# Substitutions in a minibinder against Sutterella homoserine kinase

Target, homoserine kinase from Sutterella (possibly a single domain of it): MKVTVRVPASTSNLGPGYDSLGMALSLQAKFTFEPSDELVIEGCPEAYRNADNLVMQGFRMVCEKAGRPVPAVHLVIDSEVPVARGLGSSSTCIAGGMAAANAMLGNPFTTDDLFQLCTAFEGHPDNAAPAFLGGLTASFMHEGRAVAVPFSPDPAWRFVAVIPNYEVRTEEARRIVRRDIDLSAAVHTMSHAIAMVRGLETGDEALVGAACADVLHEPYRRTLIAEYNAMRAMALEAGAATFFISGSGSTMIAATKSEAVAEAFVAKVRETWPDFAARVLTVCHEGTTVTVED

Starting design, a 90-residue minibinder: MIEELLEFSAKFIEHAEWFEDYIENRDRFSDEEREEFREELEELRELREEFREEADAGMDDEAAEEIFGRVRDSNARVVRLLDRLEARNR

Computed backbone of the complex, before any changes:
């Protein structure tokens, strides 16, 4: 039995949608599982080749939830999703392990069950939702359970992900953000998050440009990314509709409906910051998918 | 903790100073707009200097959190001002 799981990367927050908006992107991680006599992990640095690997943590959580022993597996990781760059690598890995264990156990759990388990582990649903469900989602907690509301972005959108060669630590990114806000910031956030979703669905570049203005985390988190200001100016001058920090960073994303604008911005990024990766991505409408082979 | 907050506050200054250079070197911003930004940046600089001086004199964690909050709020005003100026001149 060979189980192959594919999970999309995701961006989150999307400007004003702090801890709620998530969107699956056309970057994929592939995880291949086979029965084994002992745990063997390939396709990642040596430091992650052990039971504490997030993929295996997700795998184990599902086995434990089912009341079953954790089998030894040979895991091969083949991922386009960079670690600690704000592209949902954690959720992608956990979803991969969970989906694989679920398939190997004969599918005792639904996708929603796995989404709940992943959300409980991570403490928030925003990256978990698009990892399992695909597309654009707005998520919230209701009576201890995560609720994901799906939306369908205009297929013409292109998301240029610029991926710096350095990490932003999640705990640092959390600590720099305020723990309280005034009422005007709350009203701004609600109105702009609603408008952002509408603009992404309708393909309205002007609306997205006006709506993608965060006051909760980006004013502080952009200071952790040395190139942010210059890159944002460059993206907007090239014609991008907007520019935002992906999750906690360090990845930054420019949004446009023009392939030409996207390609021009990529070229400028590669010229100015040759050590960074730059990729034109689209929405991934599928979440986690599983293939079982003999 | 205090050392980490001082480090964050220094990053706010570096960030804002990049914008000062950006605004000063672009013809699309008026002299009045440049002065508006300078005034807000100077307020941020003064507040961060106060934080550094009090930290050197031996402040406790609660006092550090409070003054850092004021520095952070000042930084947020600088960022909002820049965004407003860019939108006005786009």
């Amino acid at each position: 039995m060979k189980v192959t799981v594919r999970v999309p990367a995701s961006t989150s927050n999307l400007g004003p949608g702090y801890d709620s908006l998530g969107m699956a992107l056309s970057l994929q991680a592939k995880f291949t599982f086979e029965p084994s006599d002992e745990l063997v992990i390939e396709g990642c640095p040596e430091a992650y080749r052990n039971a504490d690997n997030l993929v295996m943590q997700g795998f184990r959580m599902v086995c434990e939830k089912a009341g079953r022993p954790v089998p030894a597996v040979h895991l091969v990781i083949d991922s386009e999703v960079p670690v600690a760059r704000g592209l949902g690598s954690s959720s992608t890995c956990i979803a991969g392990g969970m989906a694989a264990a679920n398939a190997m156990l004969g599918n005792p759990f639904t996708t929603d069950d796995l989404f709940q388990l992943c959300t409980a582990f991570e403490g928030h649903p925003d990256n978990a939702a698009p990892a399992f469900l695909g597309g654009l989602t707005a998520s919230f907690m209701h009576e201890g359970r995560a609720v994901a509301v799906p939306f369908s972005p205009d297929p013409a959108w292109r998301f240029v992900a610029v991926i710096p060669n350095y990490e932003v630590r999640t705990e640092e990114a959390r600590r720099i953000v305020r723990r309280d806000i005034d009422l005007s910031a709350a009203v701004h956030t609600m109105s702009h998050a609603i408008a952002m979703v509408r603009g992404l669905e309708t393909g309205d570049e002007a609306l997205v440009g006006a709506a993608c203005a965060d006051v909760l985390h980006e004013p502080y988190r952009r200071t952790l990314i040395a190139e942010y200001n210059a890159m944002r100016a460059m993206a907007l001058e090239a014609g991008a509709a907007t520019f935002f920090i992906s999750g906690s960073g360090s990845t930054m994303i420019a949004a446009t409906k023009s392939e030409a604008v996207a390609e021009a911005f990529v070229a400028k990024v590669r010229e100015t910051w040759p050590d960074f990766a730059a990729r034109v991505l689209t929405v991934c409408h599928e979440g986690t998918t599983v293939t079982v082979e003999d | 903790m205090i050392e980490e907050l001082l480090e964050f506050s220094a990053k706010f200054i570096e960030h804002a100073e990049w914008f000062e250079d950006y605004i000063e070197n672009r013809d699309r911003f008026s002299d009045e707009e440049r002065e508006e930004f300078r005034e807000e940046l100077e307020e941020l600089r003064e507040l961060r200097e106060e934080f550094r001086e009090e930290a050197d004199a031996g402040m406790d964690d609660e006092a550090a959190e409070e003054i850092f909050g004021r520095v952070r709020d000042s930084n947020a005003r600088v960022v909002r001002l820049l965004d407003r100026l860019e939108a006005r001149n786009r």

The site on the target ran from Glu172, Arg175, Ile176 and Arg178, across the stretch from Pro219 to Leu224, to a helix bearing Asn229, Ala230, Arg232 and Ala233. The binder met it with helices 1 and 3. Helix 1 presented a row of ring-bearing side chains: Phe8, Phe12, His15, Trp18, Phe19 and Tyr22. Helix 3 placed Ala76 against target Tyr220 and Val79 against target Pro219 and Arg222, while its Asp73, Asp83 and Glu86 paired with target arginines. Throughout, residues numbered up to 90 are the binder's, and those with higher numbers are the target's.

All structures and outcomes described here are predictions from a model, and none has been checked by experiment.

## Trial 1: F19Q

F19Q, in helix 1, was predicted to bind worse than the starting design, which remained the parent. Phe19 had rested against target Asn229. Glutamine exchanged the ring for a flexible polar amide, but the variant could not be placed reliably on the target, so no particular contact can be blamed.

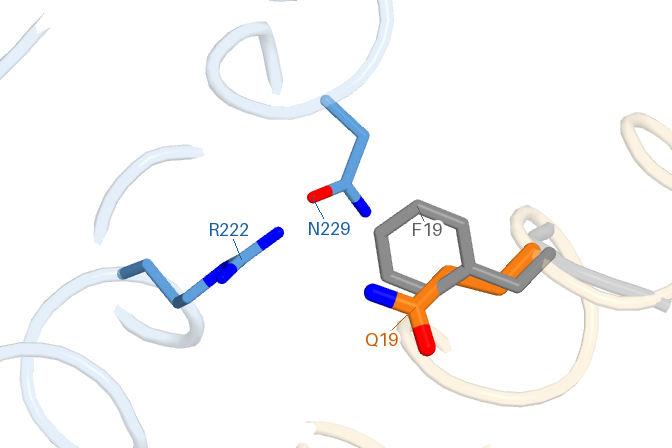
F19Q near target Arg222 and Asn229, with the variant overlaid on the parent's pose, the old side chain in gray, the new one in orange and target residues in blue. Each close-up shows one of several predicted models, with close polar atoms joined by dashes; some don't hold up in repeat predictions, and the text doesn't count them.

## Trial 2: A76L

The calculation strongly favored A76L, in helix 3. Alanine had touched target Tyr220, whereas leucine reached Val215 and Pro219. An unfavorable approach between binder Arg72 and target Arg178 also disappeared. Valine and proline offer a nonpolar surface, and the longer aliphatic side chain probably covered it as a methyl group could not. The A76L variant became the parent.

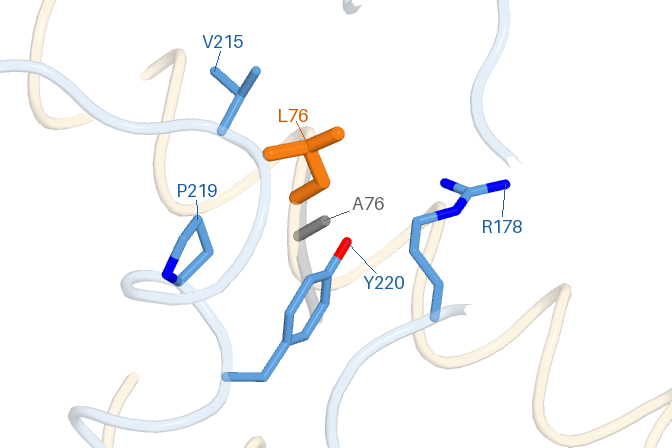
A76L with target Arg178, Val215, Pro219 and Tyr220.

## Trial 3: F12H

With F12H, the design was predicted to bind much more weakly than the parent. Phe12, in helix 1, had sat among target Ile176, Tyr220 and Thr223. Histidine kept these neighbors and added a hydrogen bond to Thr223, while elsewhere binder Tyr22 lost its bond to target Glu237. The new bond apparently did not repay the cost of putting a smaller, polar ring in largely hydrophobic surroundings.

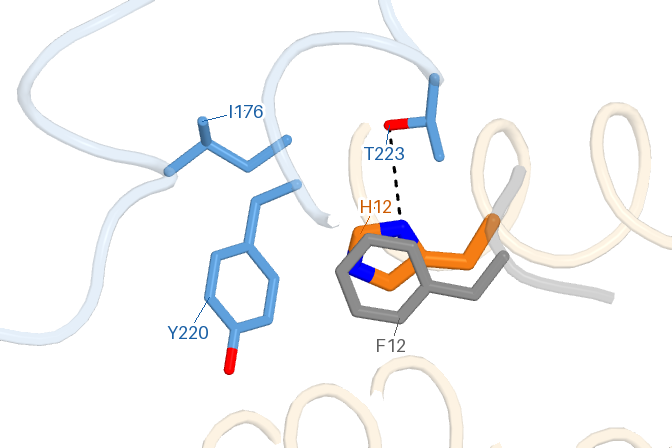
F12H among target Ile176, Tyr220 and Thr223.

## Trial 4: H15L

H15L was heavily disfavored by the calculation. In the parent, this helix 1 histidine lay against target Arg222, Thr223 and Asn229 and hydrogen-bonded to Arg222 and Asn229. A leucine side chain cannot form such bonds, which may account for the result, although the variant's position on the target was too uncertain to confirm this.

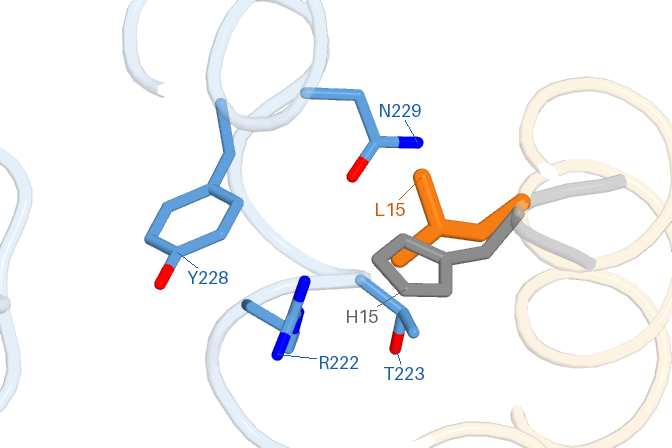
H15L overlaid on the parent's pose, beside target Arg222, Thr223, Tyr228 and Asn229.

## Trial 5: F19E

The F19E variant was predicted to bind far worse. Phe19 had no consistent target contact in this parent, and glutamate gained a salt bridge to target Arg222. However, binder Glu86 lost its salt bridge to Arg232, Tyr22 lost its hydrogen bond to Glu237, and Arg72 again came close to Arg178. Together with F19Q, this suggested that polar side chains suit the position less well than phenylalanine, even when an ion pair is available.

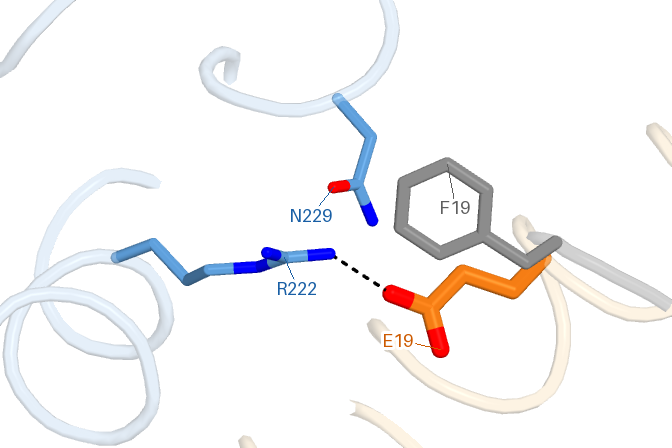
F19E with target Arg222 and Asn229.

## Trial 6: F8V

Predicted binding fell sharply with F8V. The phenylalanine ring, early in helix 1, had spanned target Glu172, Arg175, Ile176 and Leu224, but valine reached only Glu172. Contacts shifted further along the helix too, as binder Phe12 parted from Tyr220 and His15 from Arg222. A short, branched side chain seemed unable to bridge the target segments that the ring had covered.

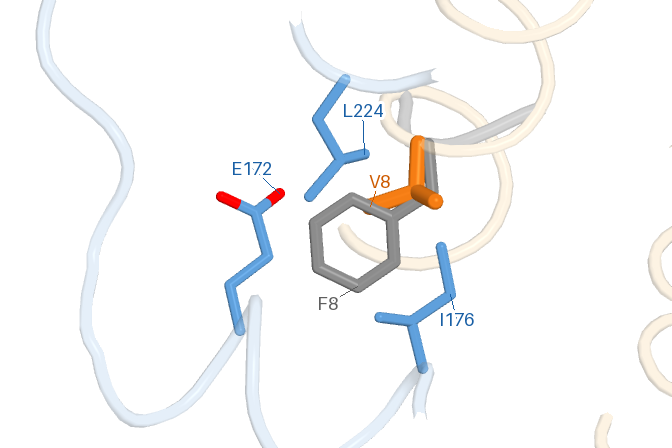
F8V near target Glu172, Ile176 and Leu224, with the parent binder overlaid on the variant's pose.

## Trial 7: Y22R

Y22R, toward the far end of helix 1, was predicted to bind much worse. Tyrosine had lain against target Ala233 and hydrogen-bonded to Glu237. Arginine might have been expected to pair with that glutamate, yet it only grazed Ala230. Binder Phe12 and His15 also lost contact with Tyr220 and Arg222, respectively, so the tyrosine may have helped seat the helix as a whole.

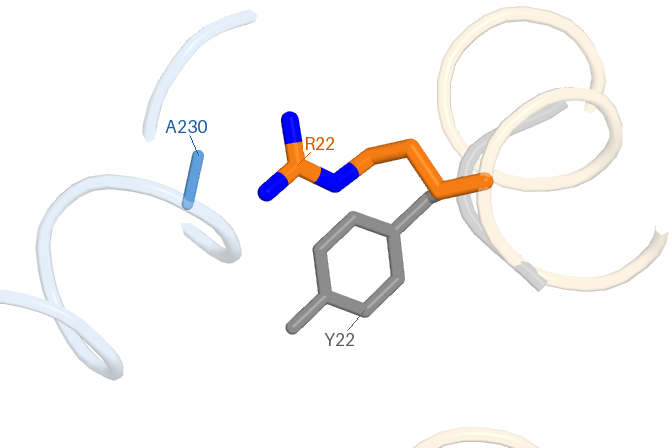
Y22R near target Ala230, with the parent binder overlaid on the variant's pose.

## Trial 8: K11Y

The calculation disfavored K11Y by a wide margin. Lys11, in helix 1, had leaned on target Leu224, a contact that the hydrocarbon part of lysine can supply. A rigid ring may fit that space poorly, but no dependable arrangement of the complex emerged, and the cause stayed unresolved.

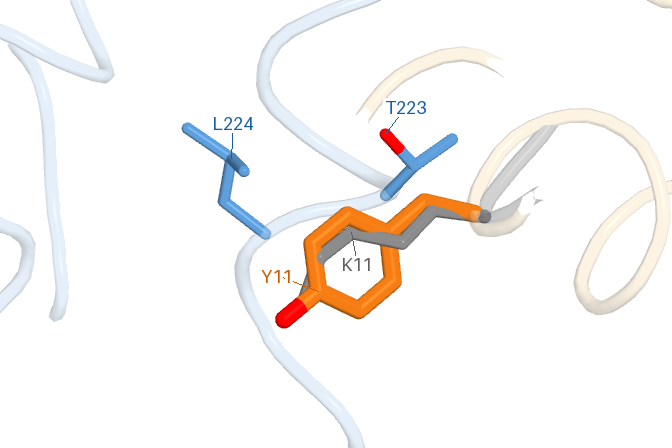
K11Y overlaid on the parent's pose, next to target Thr223 and Leu224.

## Trial 9: D83M

D83M, in helix 3, was predicted to bind far more weakly. Asp83 made only marginal contact with target Arg232 in the parent. Methionine reached Pro219, and helix 3 gained other contacts, but on helix 1 Phe8 lost Arg175, Phe12 lost Tyr220 and Tyr22 lost Ala233. One reading is that the binder shifted toward helix 3 at the expense of helix 1. Removing a negative charge near target arginines may have added to the cost.

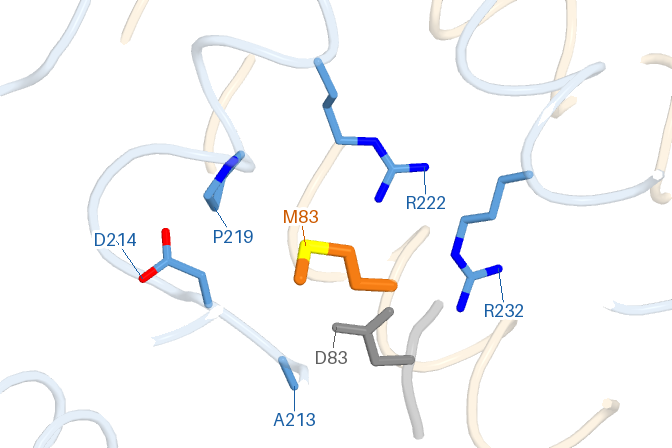
D83M with target Ala213, Asp214, Pro219, Arg222 and Arg232.

## Trial 10: L76W

L76W was strongly disfavored relative to the parent. Leucine had covered target Val215 and Pro219. Tryptophan kept Pro219 but traded Val215 for Tyr220, and the distant hydrogen bond from binder Tyr22 to Glu237 was lost. The broad, rigid indole probably matched the shape of this patch less well than leucine, despite its larger nonpolar surface.

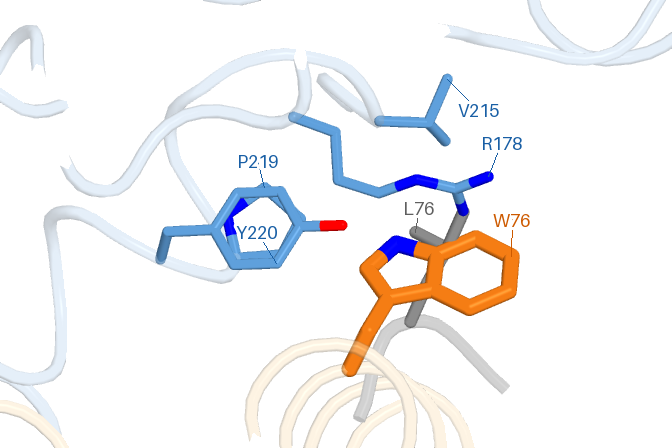
L76W with target Arg178, Val215, Pro219 and Tyr220.

## Trial 11: E4R

Reversing a charge at the start of helix 1 with E4R gave a design predicted to bind much worse. Glu4 had lain along target Arg175 and formed a salt bridge with it. Arginine paired with Glu172 instead, but this left its positive charge near Arg175. Of these oppositely charged neighbors, Arg175 appeared to be the more important one to complement.

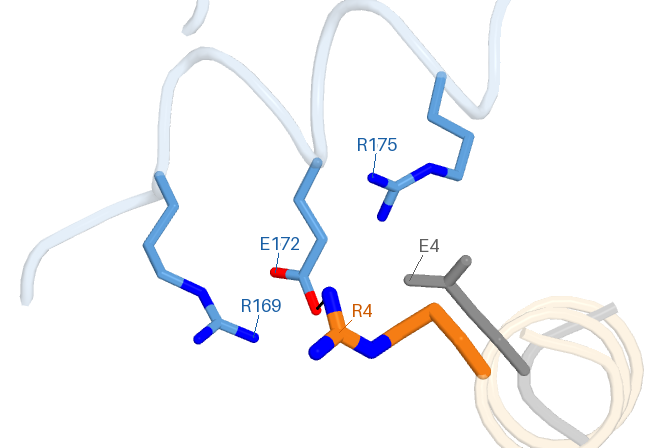
E4R beside target Arg169, Glu172 and Arg175.

## Trial 12: L82Y

L82Y, in helix 3, was predicted to bind more tightly. Neither side chain engaged the target much: leucine brushed Arg222, and tyrosine brushed Arg232. Elsewhere, binder His15 gained a hydrogen bond to the Thr223 backbone while giving up its contacts with Arg222 and its packing against Asn229. The backbone of binder Arg72 bonded to Tyr220, and Arg90 met Leu236. The local contacts did not explain the gain, which may have come from this resettling. L82Y joined A76L in the parent.

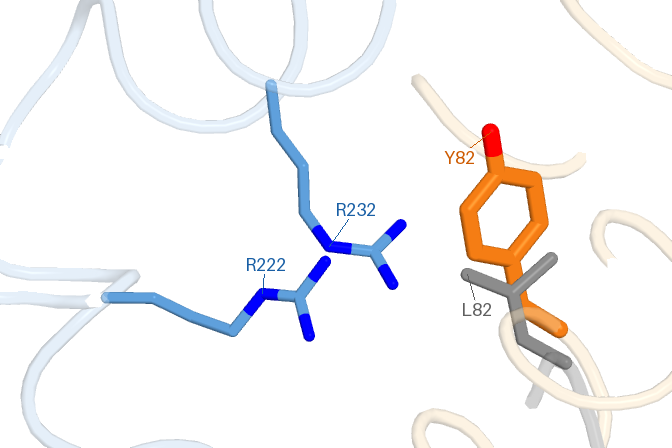
L82Y near target Arg222 and Arg232.

## Trial 13: F8D

Against the new parent, F8D was predicted to bind far more weakly. Aspartate formed a salt bridge with target Arg175 and still touched Ile176, but it lost Leu224 and brought a negative charge close to Glu172. Binder Arg72 also lost its hydrogen bond to the Ile176 backbone. As with valine, the likely problem was the missing ring surface, here compounded by repulsion.

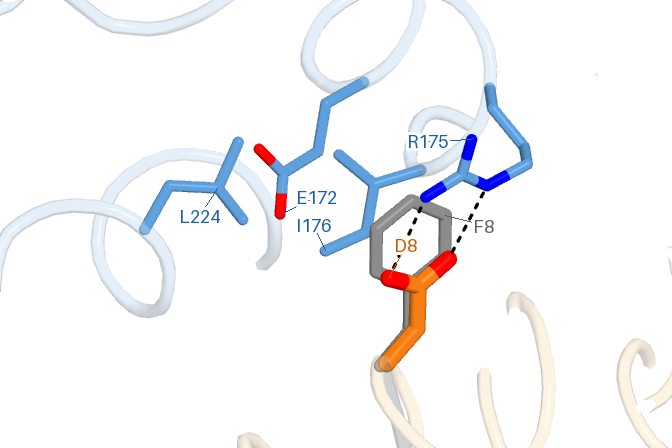
F8D among target Glu172, Arg175, Ile176 and Leu224.

## Trial 14: R72Q

The calculation favored R72Q, in helix 3. Arg72 had hydrogen-bonded to the target backbone at Arg175, Ile176 and Val177, and had lain against Val177, Arg178 and Tyr220. Glutamine retained only the bond to Ile176 and the packing with Arg178 and Tyr220. A neutral amide may be easier to accommodate beside Arg178, although this parent showed no direct clash of charges there, so the explanation is tentative. R72Q was carried forward with A76L and L82Y.

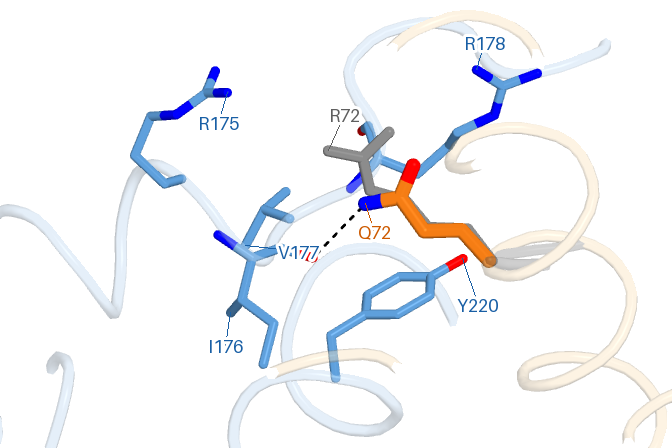
R72Q with target Arg175, Ile176, Val177, Arg178 and Tyr220.

## Trial 15: F8Y

F8Y left predicted binding essentially unchanged. Like phenylalanine, tyrosine contacted target Glu172, Arg175, Ile176 and Leu224, and binder Leu5 additionally met Arg175. Set beside the valine and aspartate variants, this suggested that the aromatic ring was what mattered and that the hydroxyl was merely tolerated. The parent kept Phe8.

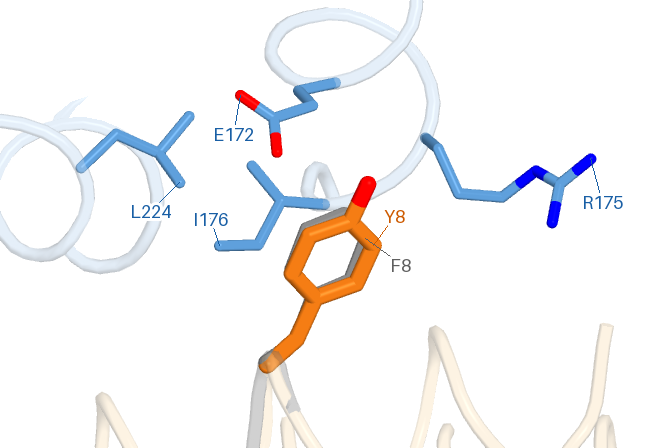
F8Y among target Glu172, Arg175, Ile176 and Leu224.

## Trial 16: L76K

The L76K substitution was predicted to bind worse, so leucine stayed. Lysine still reached target Val215 and Pro219. On helix 1, Phe8 lost Leu224, and His15 exchanged its bond to the Thr223 backbone for contact with Arg222 and Asn229. The methylene chain of lysine could plausibly stand in for leucine in part, but it brought an unpaired charge to a nonpolar patch.

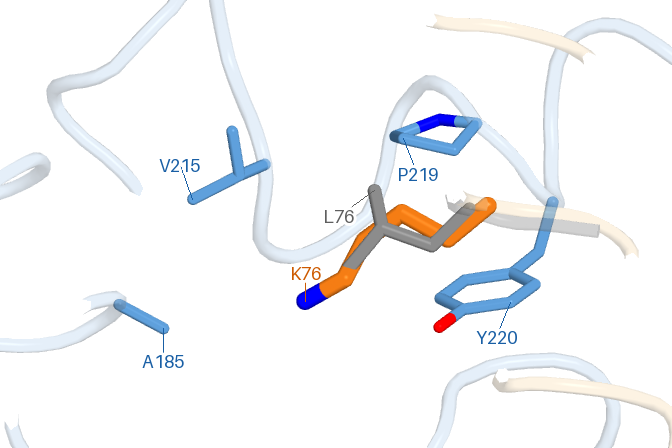
L76K with target Ala185, Val215, Pro219 and Tyr220.

## Trial 17: R80L

With R80L, in helix 3, the design was predicted to bind about as well as the parent. Arginine and leucine both rested on target Val215, and no other contacts changed. The contact therefore seemed to depend on aliphatic carbons rather than on charge. Arg80 was retained.

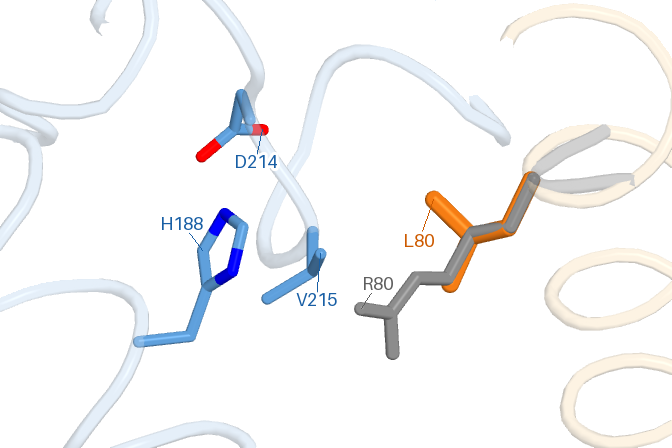
R80L near target His188, Asp214 and Val215.

## The final design: R72Q, A76L and L82Y

The best design of the series was the variant from trial 14. It was predicted to bind far better than the starting design, and its interface was modelled with confidence.

Final sequence: MIEELLEFSAKFIEHAEWFEDYIENRDRFSDEEREEFREELEELRELREEFREEADAGMDDEAAEEIFGRVQDSNLRVVRLYDRLEARNR

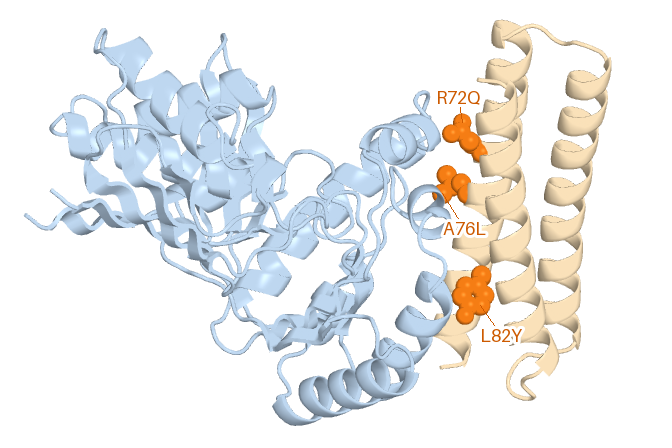
The whole final complex, with the target in pale blue, the binder in pale orange and the side chains of Gln72, Leu76 and Tyr82 as orange spheres.

## What this target wants from a binder

On helix 1, the predictions favor phenylalanine or tyrosine at position 8, bridging target Ile176 and Leu224, and phenylalanine at 12, against Ile176, Tyr220 and Thr223. Around these they favor matched polar groups: Glu4 for target Arg175, His15 for Thr223 and Asn229, and Tyr22 for Glu237. Lys11 and Phe19 were also preferred to the replacements tried, for less clear reasons.

On helix 3, they favor a medium-sized aliphatic side chain at 76 for target Val215 and Pro219, a neutral amide at 72 beside Arg178, and aspartate at 83 near Arg222 and Arg232. Tyrosine was preferred at 82, perhaps indirectly, while position 80 accepted arginine or leucine.

The predictions argue against small side chains at 8, polar replacements at 12 and 19, positive charge at 4 and 22, and excess bulk or a lysine at 76. They also caution against trading a well-placed side chain for a new salt bridge or hydrogen bond, since F12H, F19E, E4R and F8D each made one and all were strongly disfavored.